The target is hemerythrin from Terasakiella.

Target sequence: MPKKIDWNEKLSTEILSLDEQHAALFQLFNEFIDVMETGSSQTVLVEQYTYIISETLKHFAYEEQIMKNIGFPEYSAHKEHHEILRQDADLILKDLQDGKGGDEISPSVNFLRALIVKHMVEKDLKIRDYIKQGTL

Starting binder: QEKLTATVELERDGDELTITVTVNGQTVTVTIPSTGSQSVEILDLDDELEFVIVSVYDNDDGSIVANVVVYIDDDGNLRYVVRRYRRRR

Structure prediction before any mutation:
Amino acid sequence: MPKKIDWNEKLSTEILSLDEQHAALFQLFNEFIDVMETGSSQTVLVEQYTYIISETLKHFAYEEQIMKNIGFPEYSAHKEHHEILRQDADLILKDLQDGKGGDEISPSVNFLRALIVKHMVEKDLKIRDYIKQGTL
Amino acid sequence: QEKLTATVELERDGDELTITVTVNGQTVTVTIPSTGSQSVEILDLDDELEFVIVSVYDNDDGSIVANVVVYIDDDGNLRYVVRRYRRRR
Repeated sequence: MPKKIDWNEKLSTEILSLDEQHAALFQLFNEFIDVMETGSSQTVLVEQYTYIISETLKHFAYEEQIMKNIGFPEYSAHKEHHEILRQDADLILKDLQDGKGGDEISPSVNFLRALIVKHMVEKDLKIRDYIKQGTL
Repeated sequence: QEKLTATVELERDGDELTITVTVNGQTVTVTIPSTGSQSVEILDLDDELEFVIVSVYDNDDGSIVANVVVYIDDDGNLRYVVRRYRRRR
């Protein structure tokens, strides 16, 4: 089964709203892993995962708006990385809709877990760093 | 806090990149298509996250070409997943 994403202070953007949304998405991701482990119906798997995608897209839009509002210089690169994450997430949705689950999707879910963390470390923390440099 | 130590070795031979990752005495070797016009980035996410990511980017436009994720599964075995991303001319 895939590993869960435990919240870690190394992942903090020091922006409360972003950290709250990240923690909420981690909780949804971890709950999906629990649903995979219990052998829940395919309908439940698809519904739960679809909800995660919907909430993730809302989060991306919110985060992108923050980047625009502060004039974040790497906005375009960050948004492009959101599209990569979306593409990888959509592959899992397709597998779920095709009736796959459990061990069949576990490698893909572990892959997505790693990419989520990479995104946060490489892209989201740069928002924090930019704000910390500050403008007088 | 005790950290996992990962060793990553890269070898390019023609249009292939061979990635060798050793974690906790286990080794995986992955070969992917890659040219010298592509850059490789390694992210070793330490003891709390238990994986290594090797990312390949196109030098011309900075777009992602491939991600290789190496992780330890529930049985303690070193595993990997490769994803290559479609490119348009």

All structures here are computed, and every effect on binding comes from a calculated assessment of the interface rather than from an experiment.

The first mutant puts isoleucine in place of the binder's Val69, and phenylalanine in place of both Tyr71 and Tyr85. On the target, Val69 packs against Phe111 and Ala114, Tyr71 against Asn110, and Tyr85 against Ile84 and Asp88, hydrogen-bonding to the latter. The mutant scores far below the starting design, which remains the reference. No reliable pose emerges, so the added bulk and the missing hydroxyls cannot be judged separately.

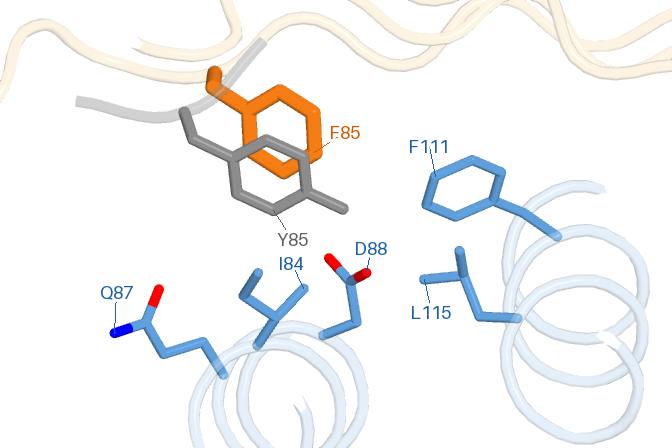
Phenylalanine in place of Tyr85 near target Ile84, Asp88 and Phe111, with the old side chain gray, the new one orange and target residues blue. Each close-up shows one of several predicted models, with close polar atoms joined by dashes; the discussion ignores those that don't recur across predictions.

Next comes leucine in place of the binder's Phe51, which lies on the target's Ala114 and Val117. Predicted affinity falls sharply, and the binder cannot be placed with confidence. A broad ring may cover these small helical side chains in a way that leucine cannot.

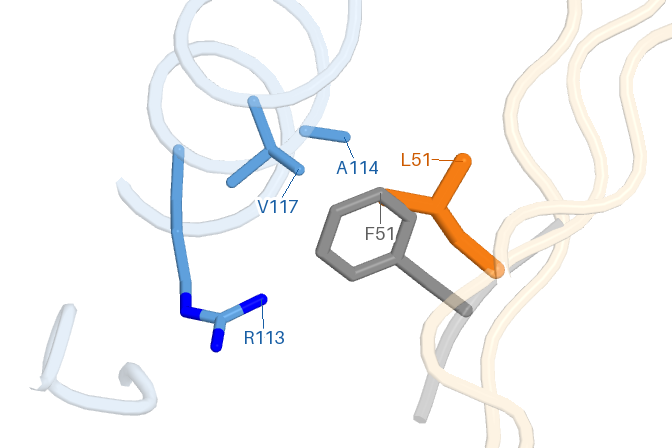
Leucine in place of Phe51, with target Arg113, Ala114 and Val117.

Another mutant has phenylalanine in place of Leu43, valine in place of Ile53 and glutamate in place of Arg84. Leu43 rests on the target's Lys118, Ile53 on Ala114 and Lys118, and the binder's Arg84 makes no lasting contact. The set is predicted to be beneficial and becomes the reference. Phe43 reaches the target's Val121 as well as Lys118, while Val53 keeps only Lys118 and Glu84 stays out of contact. The wider hydrophobic coverage is a plausible cause, though no substitution is tested alone.

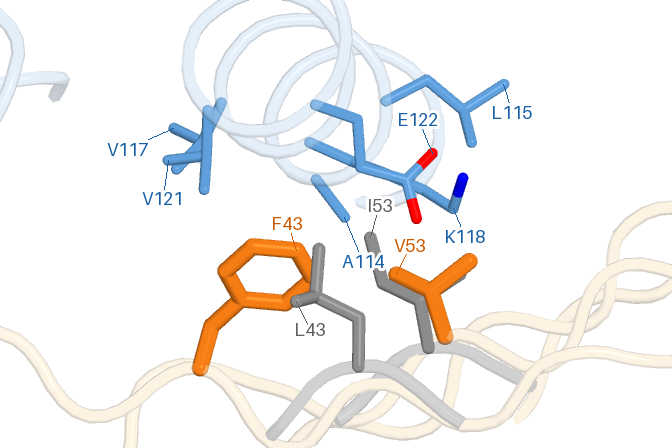
Phenylalanine in place of Leu43 and valine in place of Ile53, with target Ala114, Lys118 and Val121.

Asparagine in place of Asp46, which hydrogen-bonds to the target's Asn8, is paired with leucine in place of Val69, over the target's Phe111 and Ala114. The pair is computed to be strongly unfavorable. With no trustworthy pose, either the lost charge or the larger side chain could be responsible.

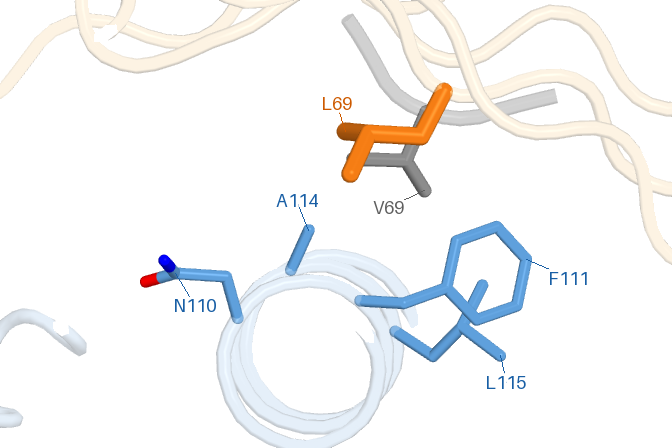
Leucine in place of Val69, with target Asn110, Phe111, Ala114 and Leu115.

Leucine in place of Tyr85 exchanges the ring that packs on the target's Ile84 and hydrogen-bonds to Asp88. This mutant badly underperforms in silico. Leu85 has no stable partner, and although some contacts form elsewhere, the binder's Val53, Asn67 and Val81 let go of the target's Lys118, Leu115 and Phe111, respectively. The tyrosine seems to help set how the whole sheet sits.

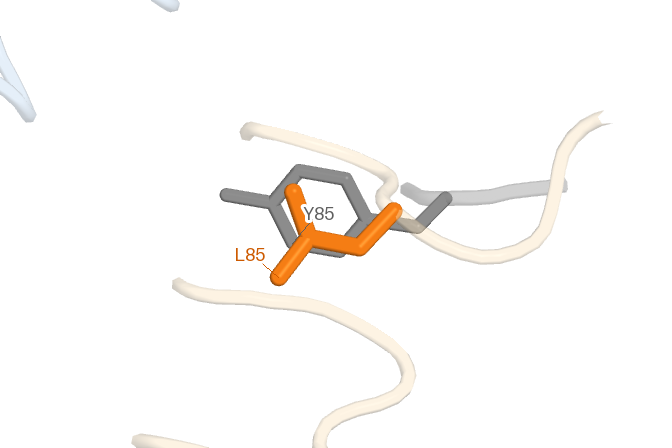
Leucine in place of Tyr85, with the old binder laid onto the new pose and no target residue near enough to draw.

Leucine in place of Val69 is now tried alone, at the same spot over the target's Phe111 and Ala114. It scores far below the reference. Leu69 keeps both partners and adds the target's Asn110, so the contacts do not explain the loss. A compact, β-branched residue may suit this closely packed strand position better. In any case, the leucine is damaging without help from Asn46.

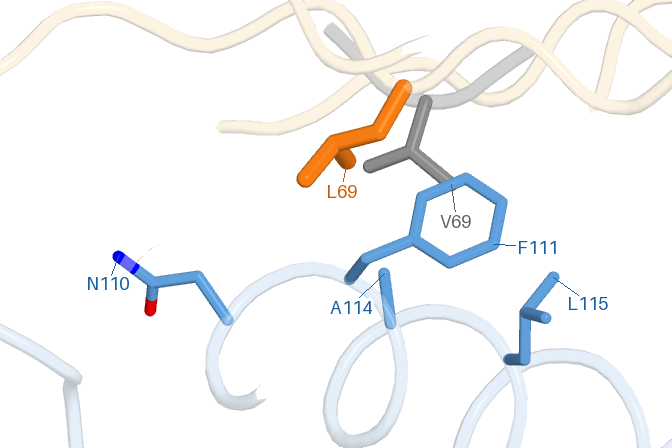
Leucine in place of Val69, beside target Asn110, Phe111, Ala114 and Leu115.

The next substitution is tyrosine in place of Leu49, a binder loop residue that only grazes the target's Lys3. Predicted affinity rises, and this mutant becomes the reference. Tyr49 packs on the target's Arg113 and Val117, hydrogen-bonds to the backbone of Asp6, and makes a main-chain hydrogen bond to Arg113. A ring with a polar tip appears well suited to bridging the target's helix and N-terminal loop. Elsewhere, the binder's Glu41 gains a salt bridge to the target's Lys118, while Glu50 loses one to Arg113.

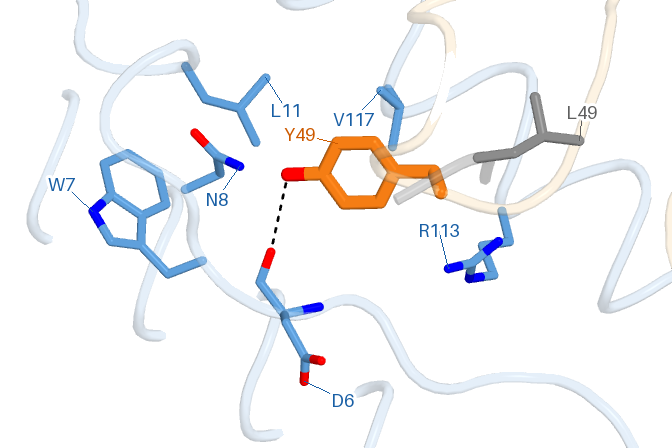
Tyrosine in place of Leu49, with the old binder laid onto the new pose, near target Asp6, Arg113 and Val117.

Methionine in place of Asn67 comes with histidine in place of Tyr85. The asparagine lies against the target's Phe111 and Leu115, and the tyrosine against Ile84 and Asp88. The combination is predicted to be deleterious. Met67 trades Phe111 for the target's Lys118, and His85 merely brushes Ile84, with no bond to Asp88. The binder's Ile64 and Arg83 also lose their packing on the target's Ile84 and Leu91, suggesting that this end of the interface loosens.

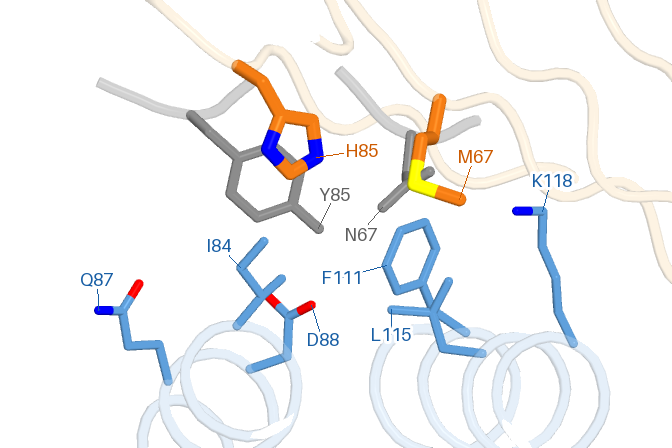
Histidine in place of Tyr85 and methionine in place of Asn67, with target Ile84, Asp88, Phe111 and Leu115.

Here the binder has aspartate in place of Glu48, methionine in place of Phe51 and tyrosine in place of Asp74. Glu48 hardly reaches the target's Asn8, Phe51 covers Ala114 and Val117, and Asp74 packs on Met1 and hydrogen-bonds to its backbone. Predicted affinity drops steeply. Asp48 gains a hydrogen bond to Asn8 and a salt bridge to the target's Lys10, but Met51 shifts from Val117 toward Arg113, and Tyr74 keeps only the packing on Met1. Given the leucine result, losing the ring at 51 is a reasonable suspect.

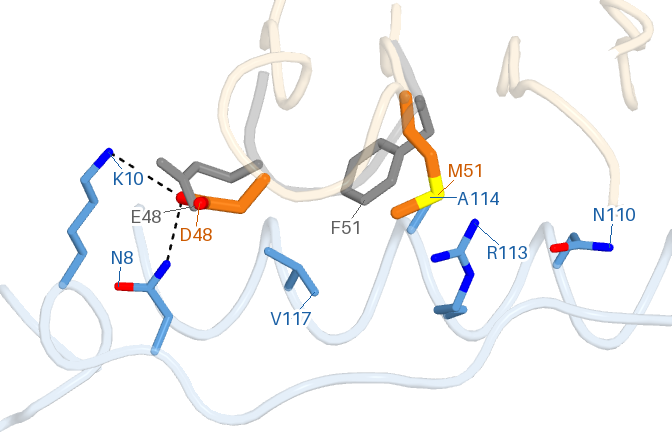
Methionine in place of Phe51 and aspartate in place of Glu48, with target Asn8, Lys10, Ala114 and Val117.

Alanine in place of Val81 trims a side chain that sits on the target's Pro107 and Phe111. The substitution is predicted to be neutral and is not kept. Ala81 retains both partners, so the extra methyl groups of valine appear dispensable.

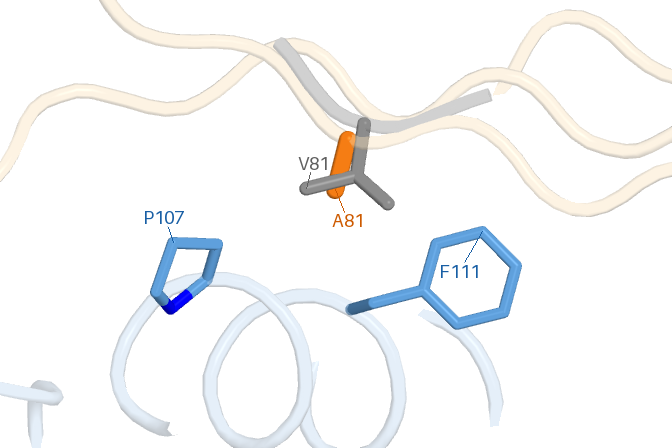
Alanine in place of Val81, with target Pro107 and Phe111.

Leucine then returns in place of both Phe43 and Tyr49. In the reference, Phe43 spans the target's Val117, Lys118, Val121 and Glu122, while Tyr49 links Asp6 with Arg113 and Val117. The mutant scores far below the reference. Leu43 touches only Val117, Leu49 makes just a main-chain hydrogen bond to the target's Lys3, and the binder's Glu41 and Tyr57 lose their bonds to Lys118. The aromatic rings probably supply reach that leucine lacks.

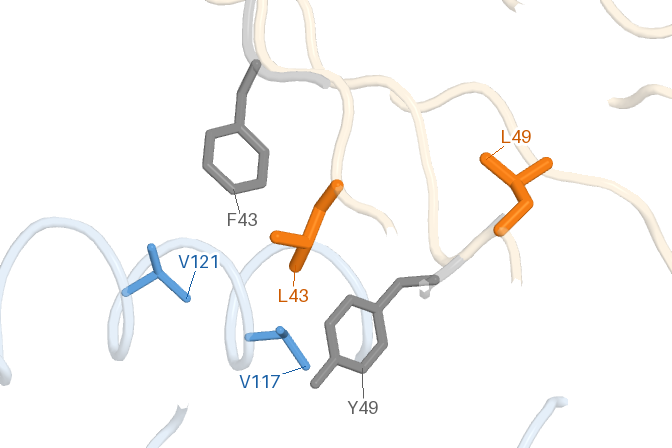
Leucine in place of Phe43 and Tyr49, with the old binder laid onto the new pose, near target Val117 and Val121.

Proline in place of Ser37 alters a binder loop with no persistent target contact. Predicted affinity is essentially unchanged, and the reference stands. Pro37 is also out of contact, and the loop seems to tolerate its rigidity.

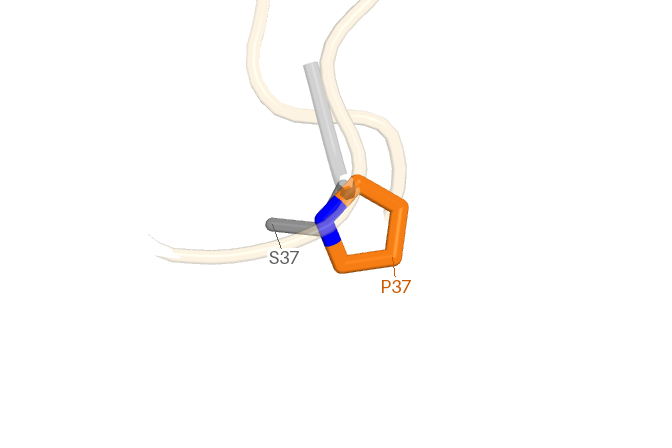
Proline in place of Ser37, with no target residue close enough to draw.

Aspartate in place of Asn24 changes another loop residue that does not engage the target. The mutant scores about level with the reference and is set aside. Asp24 finds no partner, so its charge is presumably too remote to matter.

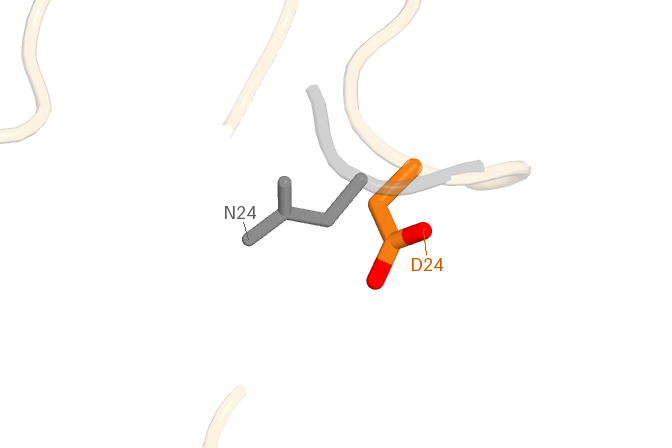
Aspartate in place of Asn24, with no target residue within drawing range.

The following mutant carries alanine in place of Phe43, proline in place of Glu50 and arginine in place of Tyr71. These residues respectively cover the target's helix from Val117 to Glu122, form a salt bridge with Lys3, and pack on Asn110. The result is computed to be highly unfavorable. Ala43 reaches only Lys118, Pro50 loses Lys3, and Arg71 scarcely meets Asn110. Each site gives something up, and proline may also distort the strand, so the blame cannot be divided.

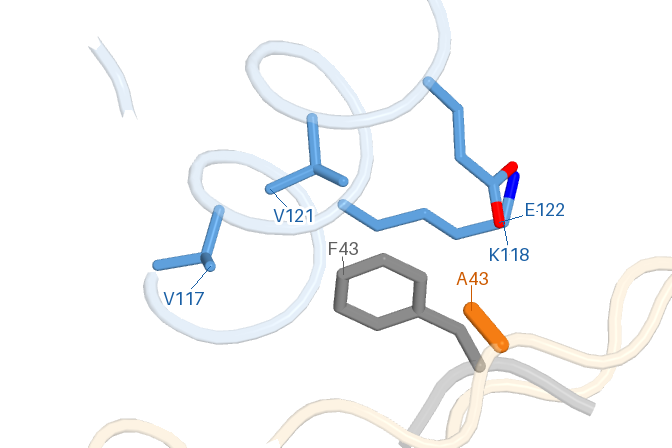
Alanine in place of Phe43, with target Val117, Lys118, Val121 and Glu122.

Isoleucine in place of Phe43 is combined with tyrosine in place of Glu48 and tryptophan in place of Phe51. Phe43 lies across the target's helix around Lys118 and Val121, Glu48 skims Asn8, and Phe51 rests on Ala114 and Val117. This mutant underperforms in silico by a wide margin. Tyr48 spreads over the target's Asn8, Lys10, Leu11 and Val117, and Trp51 over Lys3, Asn110, Arg113 and Ala114. However, Trp51 leaves Val117, and Ile43 loses both Val117 and Val121. The new surface may not make up for the hydrophobic fit of the phenylalanines.

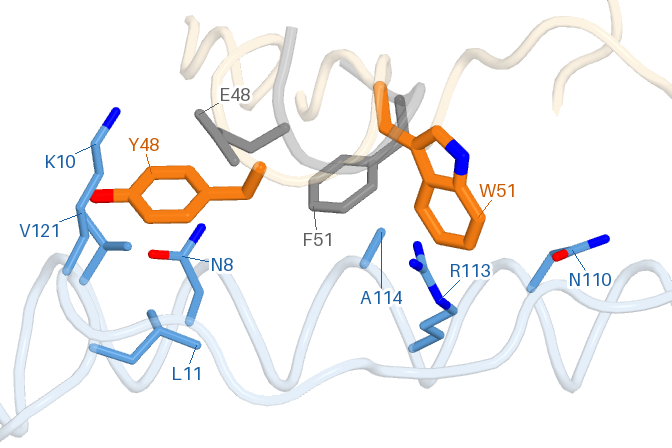
Tryptophan in place of Phe51 and tyrosine in place of Glu48, with target Asn8, Lys10, Arg113 and Ala114.

Leucine in place of Phe43 appears again, now with serine in place of Asp74. The phenylalanine covers the target's Val117, Lys118, Val121 and Glu122, and the aspartate holds the backbone of Met1. Predicted affinity falls. Leu43 keeps only Lys118, and Ser74 makes just a glancing contact with Met1. The pattern again suggests that position 43 benefits from a ring, although the serine may share the cost.

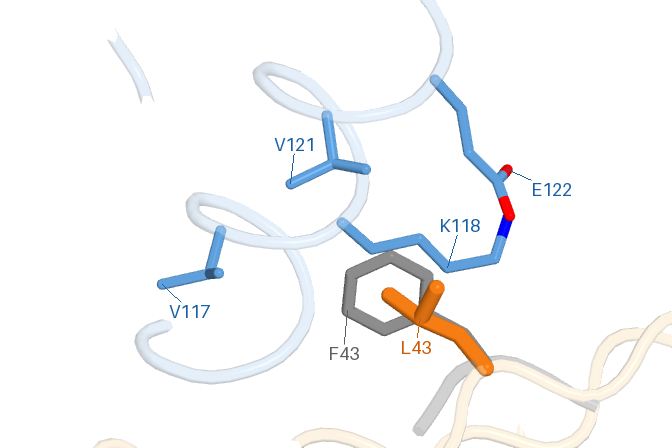
Leucine in place of Phe43, with target Val117, Lys118, Val121 and Glu122.

Glycine in place of Ser55, phenylalanine in place of Val69 and valine in place of Ile72 are tested together. Ser55 and Ile72 lightly touch the target's Lys118 and Lys3, respectively, while Val69 sits on Phe111 and Ala114. The set is predicted to be strongly deleterious. Gly55 and Val72 fall out of contact. Phe69 adds the target's Asn110, as leucine did, but the binder's neighboring Tyr71 loses it. Crowding at 69 would fit every larger residue tried there, though glycine could also weaken its strand.

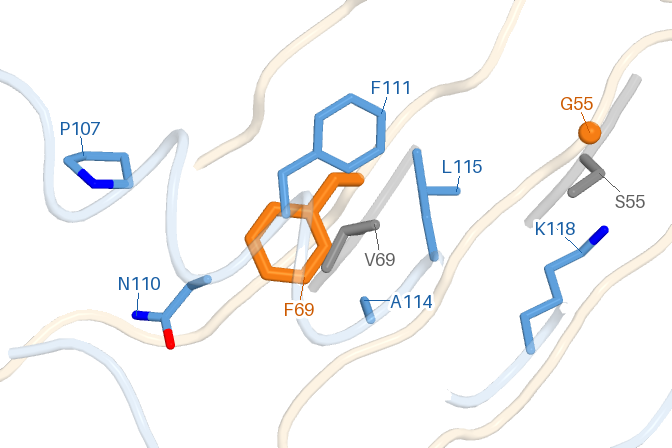
Phenylalanine in place of Val69 and glycine in place of Ser55, with target Asn110, Phe111, Ala114 and Lys118.

Valine in place of Asp47, a loop residue with no regular target contact, is joined by alanine in place of Val81, over the target's Pro107 and Phe111. The mutant outperforms the reference in silico and replaces it. Ala81 keeps both partners and Val47 has none, but the binder's Tyr49 now packs on the target's Ile5 and Lys10 and hydrogen-bonds to the backbone of Asn8. The salt bridge from binder Glu41 to target Lys118 is lost, along with some packing on the helix. Since Ala81 alone is neutral, the gain points to Val47 or the pairing, perhaps through a repositioning of the loop that carries Tyr49.

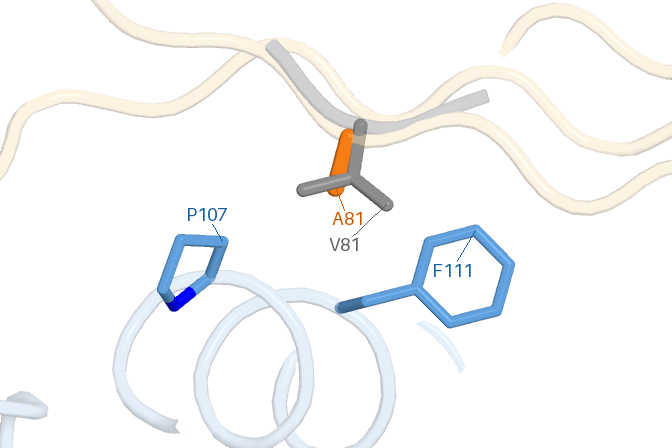
Alanine in place of Val81, next to target Pro107 and Phe111.

Alanine in place of Val53 is paired with asparagine in place of Tyr85. Val53 now packs on the target's Leu115 and Lys118, and Tyr85 still engages Ile84 and Asp88. The mutant scores far below the reference. Ala53 keeps only Lys118, Asn85 has no steady partner, and the binder's Asn67 and Val69 also come away from Leu115. Uncovering that leucine and losing the tyrosine probably both contribute.

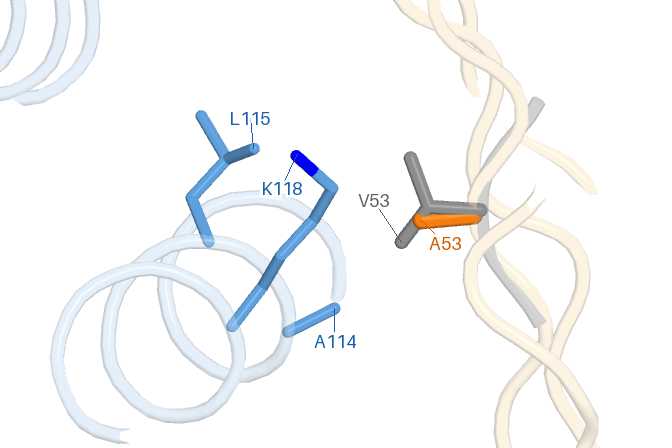
Alanine in place of Val53, with target Ala114, Leu115 and Lys118.

The best design is therefore the reference carrying Phe43, Val47, Tyr49, Val53, Ala81 and Glu84. It scores far above the starting binder, and its interface is predicted with confidence.

Final binder: QEKLTATVELERDGDELTITVTVNGQTVTVTIPSTGSQSVEIFDLDVEYEFVVVSVYDNDDGSIVANVVVYIDDDGNLRYAVREYRRRR

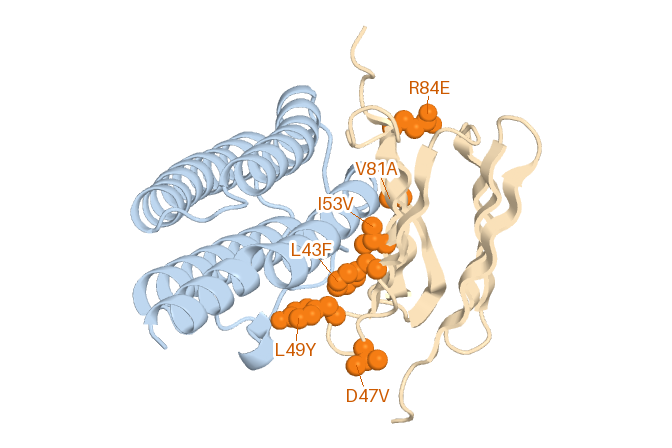
The final complex, with the target pale blue, the binder pale orange and the side chains that differ from the start as orange spheres.

The predictions favor a binder sheet laid along the target's helix from Pro107 to Glu122, with aromatic residues at well-defined places. Phenylalanine at binder position 43 covers the target's Lys118 and Val121, and phenylalanine at 51 covers Ala114 and Val117. Tyrosine at 49 joins the helix to the N-terminal loop, while tyrosine at 85 offers packing to the target's Ile84 and a hydrogen bond to Asp88. Between them, compact side chains are favored over the target's Phe111 and Leu115: valine at binder positions 53 and 69, and alanine or valine at 81.

Around this core, the best model pairs the binder's Asp46 and Glu48 with the target's Lys10, Glu50 with Lys3, and Arg83 with Asp88, though none of these salt bridges is tested alone. The predictions argue against enlarging position 69, replacing the anchoring aromatics, or adding bulk merely to touch more of the target. The noncontacting loop positions 24 and 37 tolerate the changes tried, whereas position 47 suggests that a residue out of contact can still matter when it lies close to an anchor.